Client: The target is a thioesterase domain-containing protein from Rhodobacterales.

Target sequence: MTAPPPPIVPHVQDSFVRQSMMRTIEATLLAAADGICVIRAPIGPGMRQQHGAGHAGLAFTLGDTAAGYAALSLLPPEREVMTAEIKINLLAPAIGDWLEARGEVIRAGRRLIVIRADVWALNGDQRKGIALMQGTMIPVDPA

Starting binder: SEEAREYFESALENIESLVRALIPDAEENGGDVDDLKAMVRRQAKVLEEFLEDPEIRKEFEKRVEEQLEKIEELRNR

Predicted structure:
């Protein structure tokens, strides 16, 4: 990583700390600003499928969360987002010690935010793309 | 180097932002102080991985411990 990580907007950080799933998977929020979010989590013993690779569910959780926070980073603090739809293509087995997801807003409309997410498995110095995601986030009011 | 110092400052801001978010949440909803400290340490360890200069890494670890002391203060509330 040759550049400093982007900042994390406060309302995304607040959401991240309140999301118990992030604690359960031991995720770290690395970036959340300007329509981009990066999240990393270990491929822990409880996160593996029956052949020892990282479970597709872990990849989905990281990618969906990164895409949602990418969208949330463009919204004012009183708004939230929900996933309306998100598709995942599992491109390769998740071999390594970590998964890292990067969510990115493709287009922010008033009612719909189109997003993508990419997921990599980190194995020592190797970084291999293991999933590609695209979907739609809906901005919502909390009350 | 200048790039290493810039990364240090960004990484430290990341940790400070996490601690600023954790404290009000813990005051409202409770939480095990040791678990909260583990969360901060886990984040710091990920960020520290990219600090190649030993002196900068040592300084980062010191600043992270200062943040962990703020979390420790929750134990007395």
């Amino acid at each position: 990583m040759t550049a400093p990580p982007p900042p994390i907007v406060p309302h995304v950080q607040d959401s991240f700390v309140r999301q118990s799933m992030m604690r359960t998977i031991e995720a770290t929020l690395l970036a959340a600003a300007d329509g981009i979010c990066v999240i990393r989590a270990p491929i822990g013993p409880g996160m593996r499928q029956q052949h020892g690779a990282g479970h597709a569910g872990l990849a989905f959780t990281l990618g969906d969360t990164a895409a949602g926070y990418a969208a949330l980073s463009l919204l004012p603090p009183e708004r939230e987002v929900m996933t309306a739809e998100i598709k995942i293509n599992l491109l390769a087995p998740a071999i390594g010690d970590w998964l890292e997801a990067r969510g990115e807003v493709i287009r922010a409309g008033r009612r719909l935010i189109v997003i993508r997410a990419d997921v990599w498995a980190l194995n020592g110095d190797q970084r291999k793309g293991i999933a590609l995601m695209q979907g739609t986030m809906i901005p919502v009011d909390p009350a | 180097s200048e790039e290493a110092r810039e990364y240090f400052e960004s990484a430290l801001e990341n940790i400070e932002s996490l601690v600023r978010a954790l404290i009000p949440d813990a005051e409202e909803n409770g939480g095990d102080v040791d678990d909260l400290k583990a969360m901060v340490r886990r984040q710091a360890k990920v960020l520290e991985e990219f600090l190649e200069d030993p002196e900068i890494r040592k300084e980062f670890e010191k600043r992270v411990e200062e943040q962990l002391e703020k979390i420790e203060e929750l134990r007395n509330r």

Consultant: Every structure and every effect on binding discussed here comes from computation, not experiment.

Client: Compared with the starting binder, does A21S improve binding?

Consultant: No, predicted binding is on a par. The binder's Ala21, in helix 1, lies against target Gln13 and Val17. Serine keeps those contacts and adds a hydrogen bond to target Asp14. Elsewhere, binder Ser17 loses its hydrogen bond to target Gln13, and binder Glu49 its salt bridge to target Arg40, so gains and losses may cancel. The starting binder remains the running best.

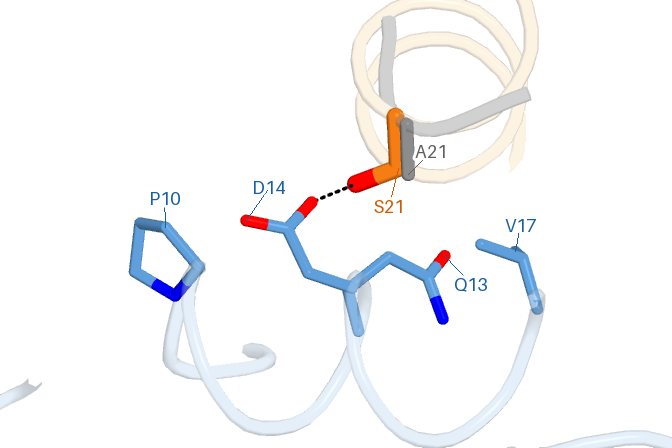
A21S, with the old side chain in gray, the new one in orange, and target Pro10, Gln13, Asp14 and Val17 in blue. Dashes in these pictures mark polar contacts in a single prediction; only those that persist from model to model count as bonds in the text.

Client: Does Q43M improve or worsen binding?

Consultant: It improves predicted binding greatly and becomes the running best. In helix 2, binder Gln43 rests on target Thr28 and hydrogen-bonds to the backbone of Leu29. Methionine keeps only the Thr28 contact, but the interface shifts around it. Binder Asn14 now hydrogen-bonds to the backbone of target Pro6 and meets Ile8, while binder Leu47 reaches target Pro5. Binder Ser17 loses its bond to target Gln13, and binder Val46 and Glu49 let go of target Arg40. A flexible, nonpolar side chain may seat the binder better against the target's proline-rich N-terminal stretch.

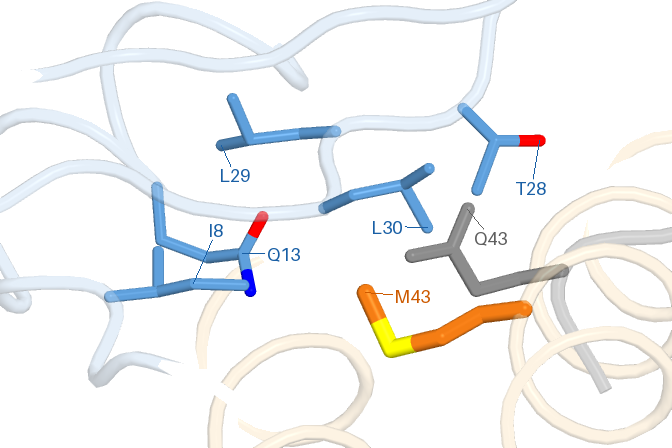
Q43M with target Ile8, Gln13, Thr28, Leu29 and Leu30.

Client: Which binds more tightly, Y7F/N14L/L22M/R42Q or the running best?

Consultant: The running best, by a wide predicted margin. The variant has no reliable placement on the target. Leucine cannot make binder Asn14's hydrogen bond to target Pro6, and the edits also disturb binder Tyr7 at the target's N-terminus, Leu22 at target Val17, and Arg42, which bonds to the backbone of target Glu26. Any of these could contribute.

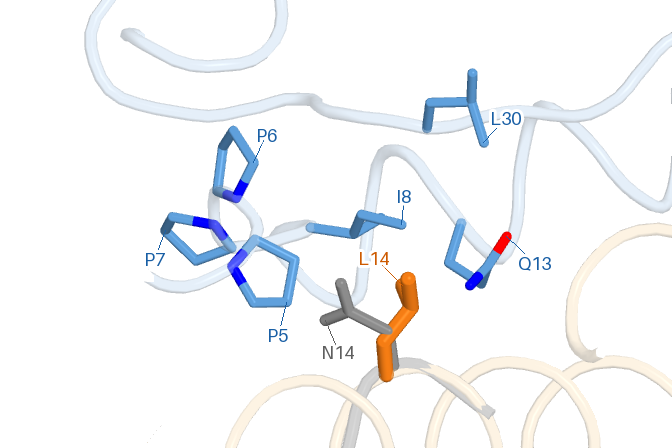
N14L laid onto the earlier design's pose, with target Pro5, Pro6, Pro7, Ile8, Gln13 and Leu30.

Client: Is Y7E/L18F/R42S/M43N worth it?

Consultant: Probably not; binding is predicted to fall sharply. Binder Phe18 extends leucine's contact with target Gln13 to Phe16 and Val17, and Asn43 still meets target Thr28. However, binder Glu7 only grazes target Thr2, where tyrosine covers Thr2, Pro4 and Pro5, and Ser42 loses the hold on target Glu26. Binder Asn14 also switches its backbone partner from target Pro6 to Leu29. The new contacts apparently fail to make up for the lost ones.

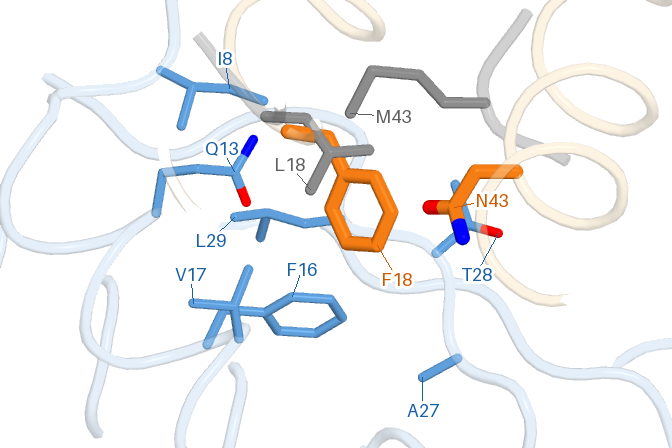
M43N and L18F with target Ile8, Gln13, Phe16, Val17, Ala27, Thr28 and Leu29.

Client: After E3L/E6Q/L18I/A21L, does the binder attach better than before?

Consultant: No, it is predicted to attach far less well, and its position becomes uncertain. The binder's Glu3 and Glu6 have little or no target contact, whereas its Leu18 and Ala21 face the target helix carrying Gln13. Branching at 18 or extra bulk at 21 might spoil that fit, though neither is isolated here.

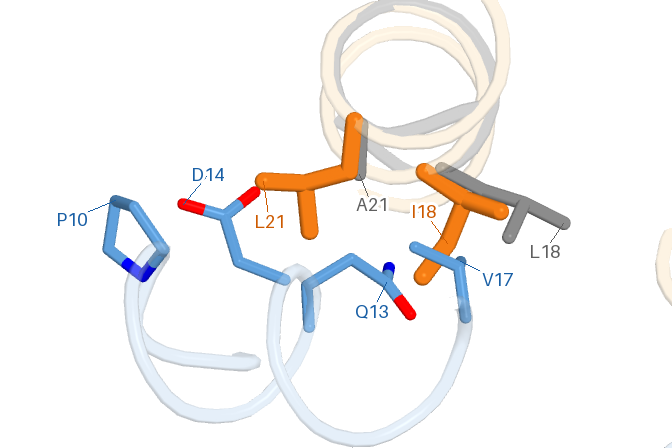
L18I and A21L laid onto the earlier design's pose, with target Pro10, Gln13, Asp14 and Val17.

Client: Does Y7E/D25I/N29P/L36A make it bind better?

Consultant: No, predicted binding is much worse, with no dependable arrangement of the complex. The binder gives up the Tyr7 ring and the charge behind Asp25's salt bridge to target Arg23. Its Asn29 and Leu36 contribute little direct contact, but proline at 29 could distort helix 1.

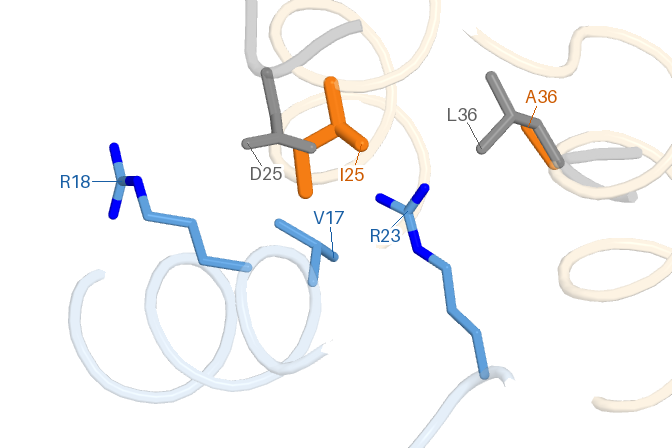
D25I and L36A laid onto the earlier design's pose, with target Val17, Arg18 and Arg23.

Client: Against the running best, does A21W improve binding?

Consultant: No, predicted binding declines steeply, and the binder finds no convincing position. Its Ala21 sits close against target Gln13, Asp14 and Val17. Since serine is tolerated there and tryptophan is not, the likely explanation is that only a small side chain fits between the helices.

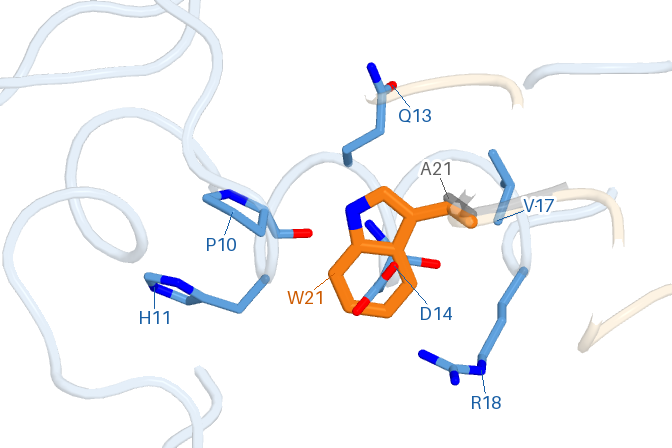
A21W laid onto the earlier design's pose, with target Pro10, His11, Gln13, Asp14, Val17 and Arg18.

Client: Does N14D/D25E improve or worsen binding?

Consultant: It worsens predicted binding greatly, leaving the docking unresolved. Binder Asn14's amide can donate a hydrogen bond to the backbone carbonyl of target Pro6. Aspartate normally cannot, and it would put a charge beside nonpolar target Ile8. That is a plausible cause, although the edit at 25 also lengthens the binder's salt-bridge partner for target Arg23.

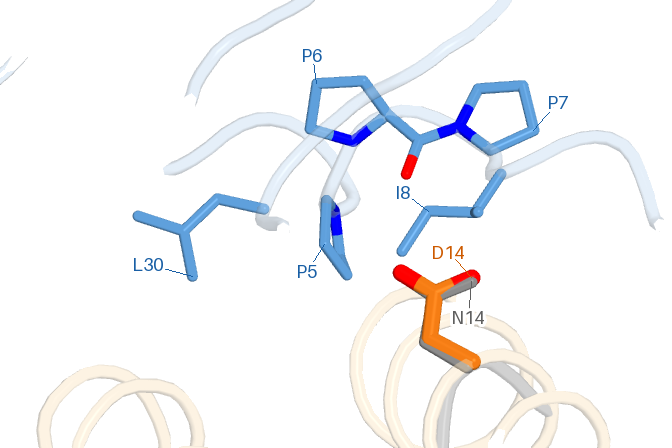
N14D laid onto the earlier design's pose, with target Pro5, Pro6, Pro7, Ile8 and Leu30.

Client: Between L18F/L36P and the running best, which binds more tightly?

Consultant: The running best is predicted to, by far; the variant cannot be placed with confidence. Binder Leu36 only brushes target Arg23, but it lies in helix 2, which proline could break. Phenylalanine at 18 also adds bulk beside target Gln13, and the two effects cannot be separated.

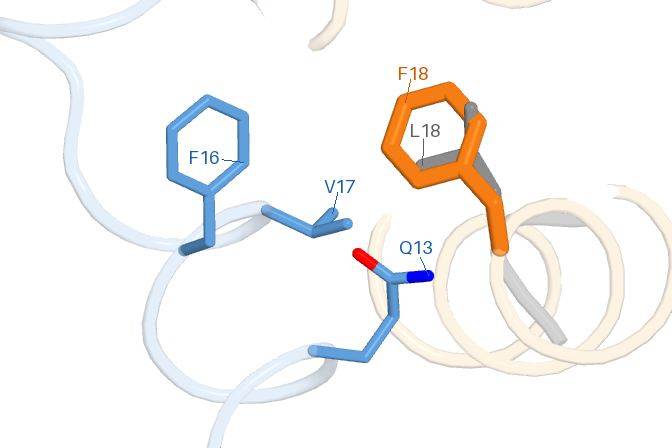
L18F with target Gln13, Phe16 and Val17.

Client: What about D25W? Worth it?

Consultant: Probably not; a large drop in binding is predicted. Binder Trp25 spreads over target Val17, Arg18 and Arg23, but forfeits aspartate's salt bridge to Arg23. This arginine-rich patch seems to prefer an acidic side chain to a large neutral ring, even one that touches more of it.

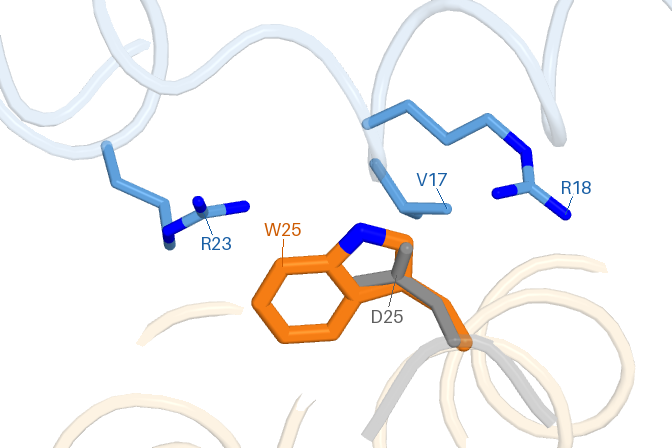
D25W with target Val17, Arg18 and Arg23.

Client: Does the binder attach better after Y7F/A11V/A21L/D25N?

Consultant: No, predicted attachment is far weaker, and no trustworthy complex emerges. Binder Leu21 may crowd the target helix, as tryptophan appears to, and Asn25 removes the charge facing target Arg23. The edits at 7 and 11 also alter the surface facing target Pro5, so the cause remains open.

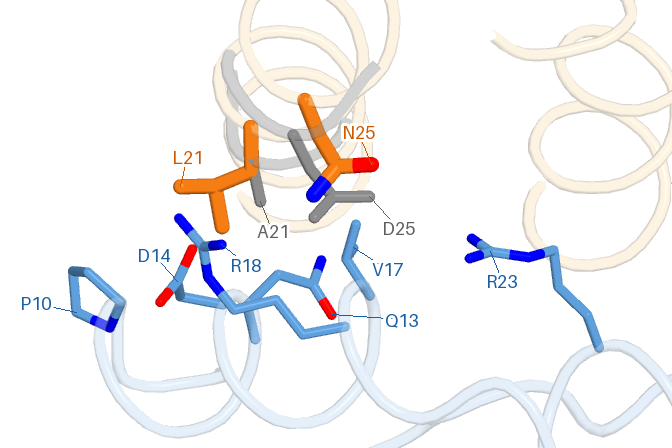
A21L and D25N with target Pro10, Gln13, Asp14, Val17, Arg18 and Arg23.

Client: Does Y7F alone make it bind better?

Consultant: No, it is predicted to bind worse. Binder Phe7 still lies against target Pro4 and Pro5, as aromatic rings often do with prolines, but loses tyrosine's contact with Thr2. The hydroxyl is the only difference, so it probably helps the side chain reach that residue.

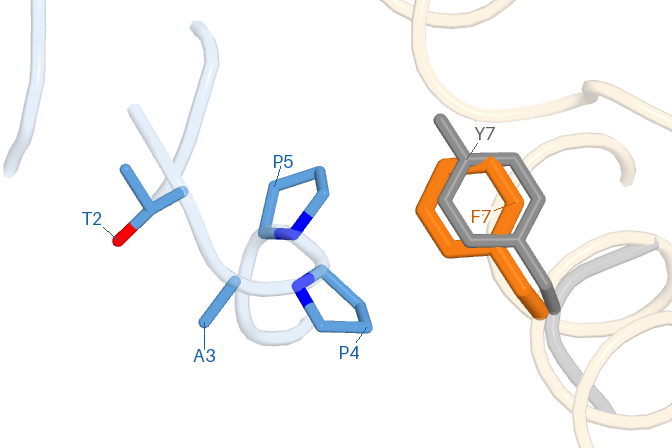
Y7F with target Thr2, Ala3, Pro4 and Pro5.

Client: Compared with the running best, does A4E/Y7E/E52K/E69K improve binding?

Consultant: No, predicted binding declines heavily. Binder positions 4, 52 and 69 have no lasting target contact before or after. Glu7 loses tyrosine's whole hold on target Thr2, Pro4 and Pro5, and binder Ser10 slips off Pro5 too. The missing ring is the likeliest cause, though the other charge changes could matter.

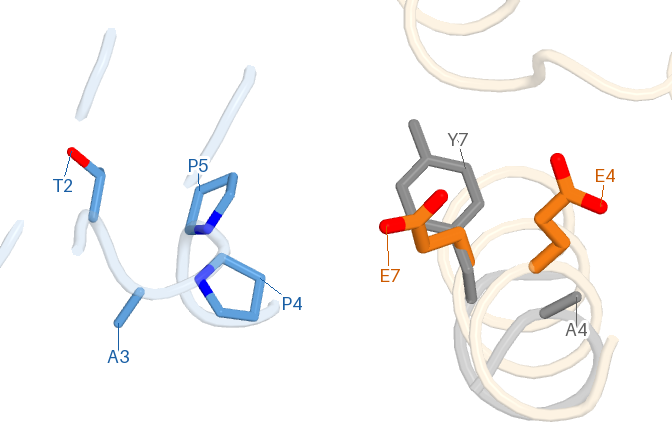
Y7E and A4E with target Thr2, Ala3, Pro4 and Pro5.

Client: Does L22F/R42L improve or worsen binding?

Consultant: It worsens it considerably in the prediction, and the binding geometry is uncertain. Phenylalanine may be too bulky where binder Leu22 meets target Val17, and a leucine side chain cannot replace binder Arg42's hydrogen bond to the backbone of target Glu26. Either or both could be responsible.

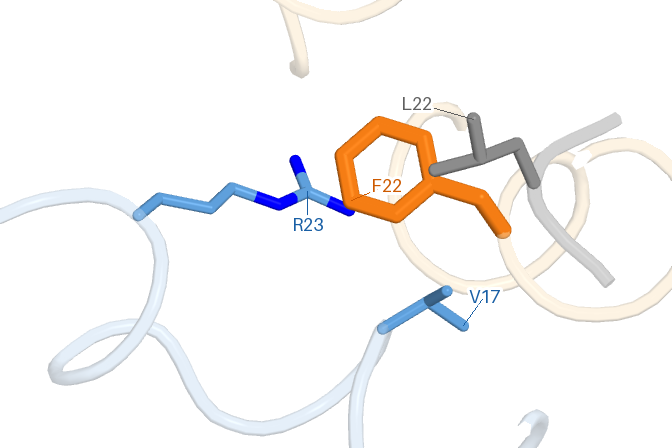
L22F laid onto the earlier design's pose, with target Val17 and Arg23.

Client: Which binds more tightly, A11M or the running best?

Consultant: The running best is predicted to. Binder Ala11 just skims target Pro5, whereas methionine settles against Pro4 and Pro5. Meanwhile, binder Tyr7 and Ser10 lose Pro5, and Arg42 loses its hydrogen bond to target Glu26. The longer side chain seems to displace useful neighbors.

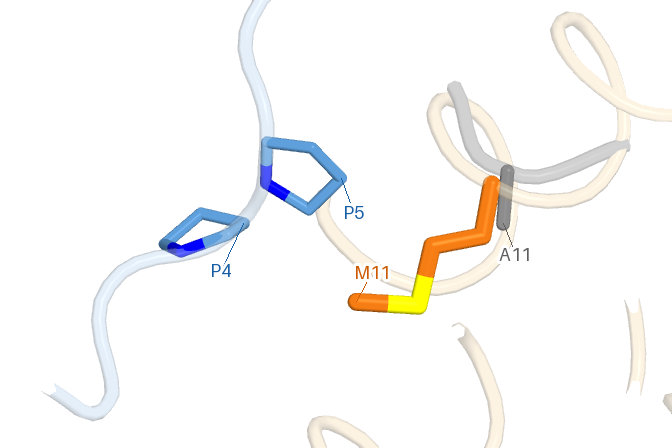
A11M with target Pro4 and Pro5.

Client: Is D25E/F50A worth it?

Consultant: Probably, yes. A gain in binding is predicted, making this the running best. Binder Glu25 trades the salt bridge to target Arg23 for contact with Val17 and Arg18, keeping a negative charge near the arginines. In helix 2, Ala50 only grazes target Thr2, which phenylalanine rests against. These contacts do not clearly explain the gain, and neither edit can take the credit alone. Still, since Glu25 is acceptable here, N14D looks the likelier problem in N14D/D25E.

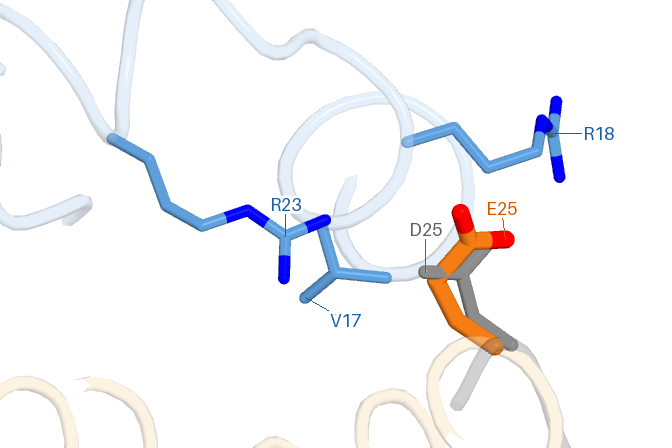
D25E with target Val17, Arg18 and Arg23.

Client: After S10A/S17G/A21S/E52D, does the binder attach better?

Consultant: Yes, it is predicted to attach better, and this becomes the running best. Binder Ser21 adds a hydrogen bond to target Asp14 while staying against Gln13 and Val17. Binder Ala10 keeps serine's contact with target Pro5, Gly17 has only a glancing contact with target Gln13, and loop residue 52 stays clear of the target. The new bond may help, but A21S alone is neutral in the starting binder, so the gain belongs to the set.

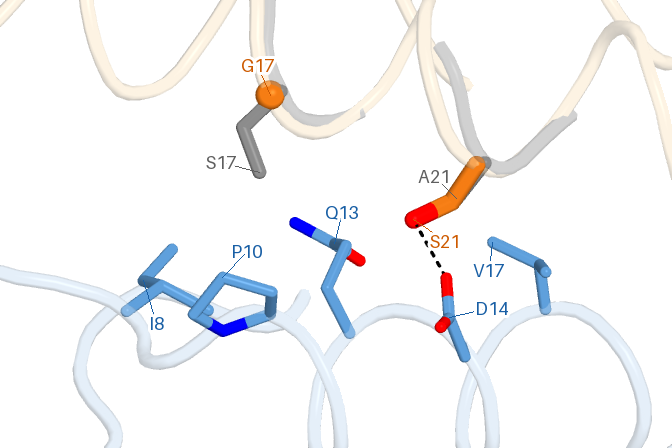
A21S and S17G with target Ile8, Pro10, Gln13, Asp14 and Val17.

Client: Does A10V make it bind better?

Consultant: No, predicted binding goes down. Binder Val10 touches target Pro4 as well as Pro5, but binder Tyr7 loses target Thr2. As with A11M, extra bulk beside the prolines appears to disturb the tyrosine.

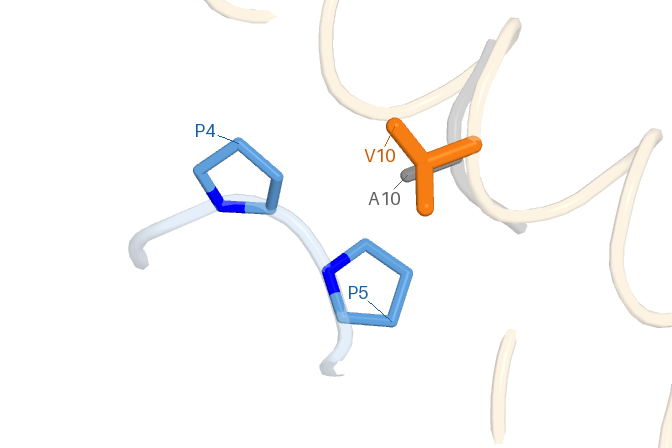
A10V with target Pro4 and Pro5.

Client: Against the running best, does E25R/A50Y improve binding?

Consultant: No, binding is predicted to decline. Binder Arg25 keeps the contacts with target Val17 and Arg18 but brings a positive charge close to target Arg23. Binder Tyr50 loses the contact that alanine makes with target Thr2 in the running best. Repulsion and that lost contact could both contribute.

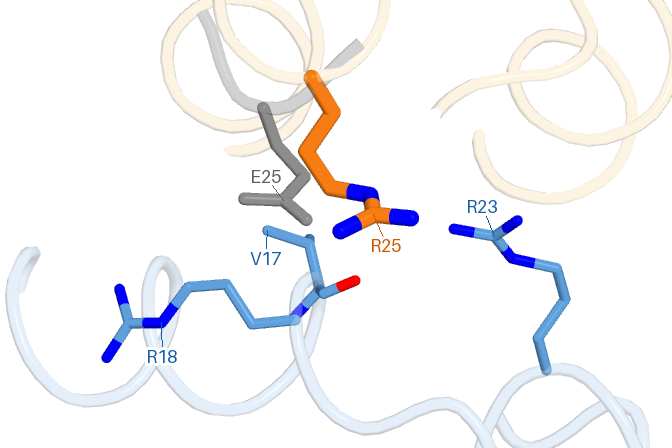
E25R with target Val17, Arg18 and Arg23.

Client: Which design is best overall?

Consultant: The one carrying S10A/S17G/A21S/D25E/Q43M/F50A/E52D. It is predicted to bind far better than the starting binder, with a confidently modelled interface.

Final sequence: SEEAREYFEAALENIEGLVRSLIPEAEENGGDVDDLKAMVRRMAKVLEEALDDPEIRKEFEKRVEEQLEKIEELRNR

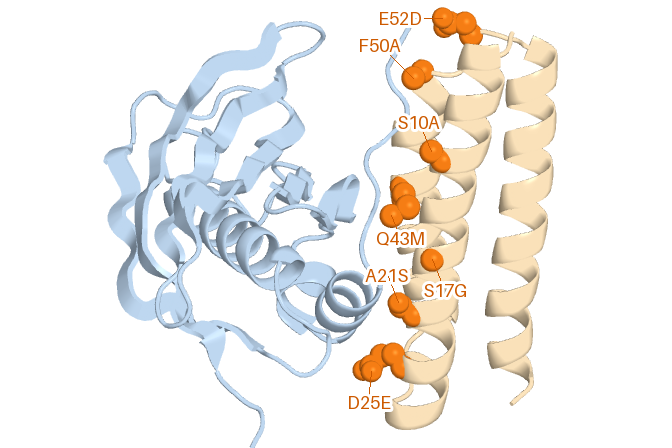
The whole final complex, with the target in pale blue, the binder in pale orange, and side chains that differ from the start as orange spheres.

Client: What does this target want from a binder?

Consultant: Along the target's N-terminal stretch, the predictions favor tyrosine at binder position 7, covering Thr2, Pro4 and Pro5, with small neighbors at 10 and 11. They also favor keeping binder Asn14, which bonds to the target's Pro6 backbone, although it is never edited alone.

Against the target helix bearing Gln13, Asp14 and Val17, they favor a small residue at binder position 21 and an acidic one at 25, near the target's arginines. The best design keeps leucines at 18 and 22.

In binder helix 2, methionine at 43, against target Thr28, gives the clearest predicted gain from a single edit. Around it, binder Met39 meets target Phe16, Arg42 bonds to the backbone of target Glu26, Val46 rests on target Leu30 and Arg40, Leu47 reaches target Pro5, and a small Ala50 meets target Thr2.

The predictions argue against replacing Tyr7 or adding bulk at 10, 11, 21 or 25 in the form of a larger nonpolar side chain. On evidence from combined edits only, they also discourage a positive charge at 25, prolines within the helices, and giving up the backbone hydrogen bonds made by Asn14 and Arg42.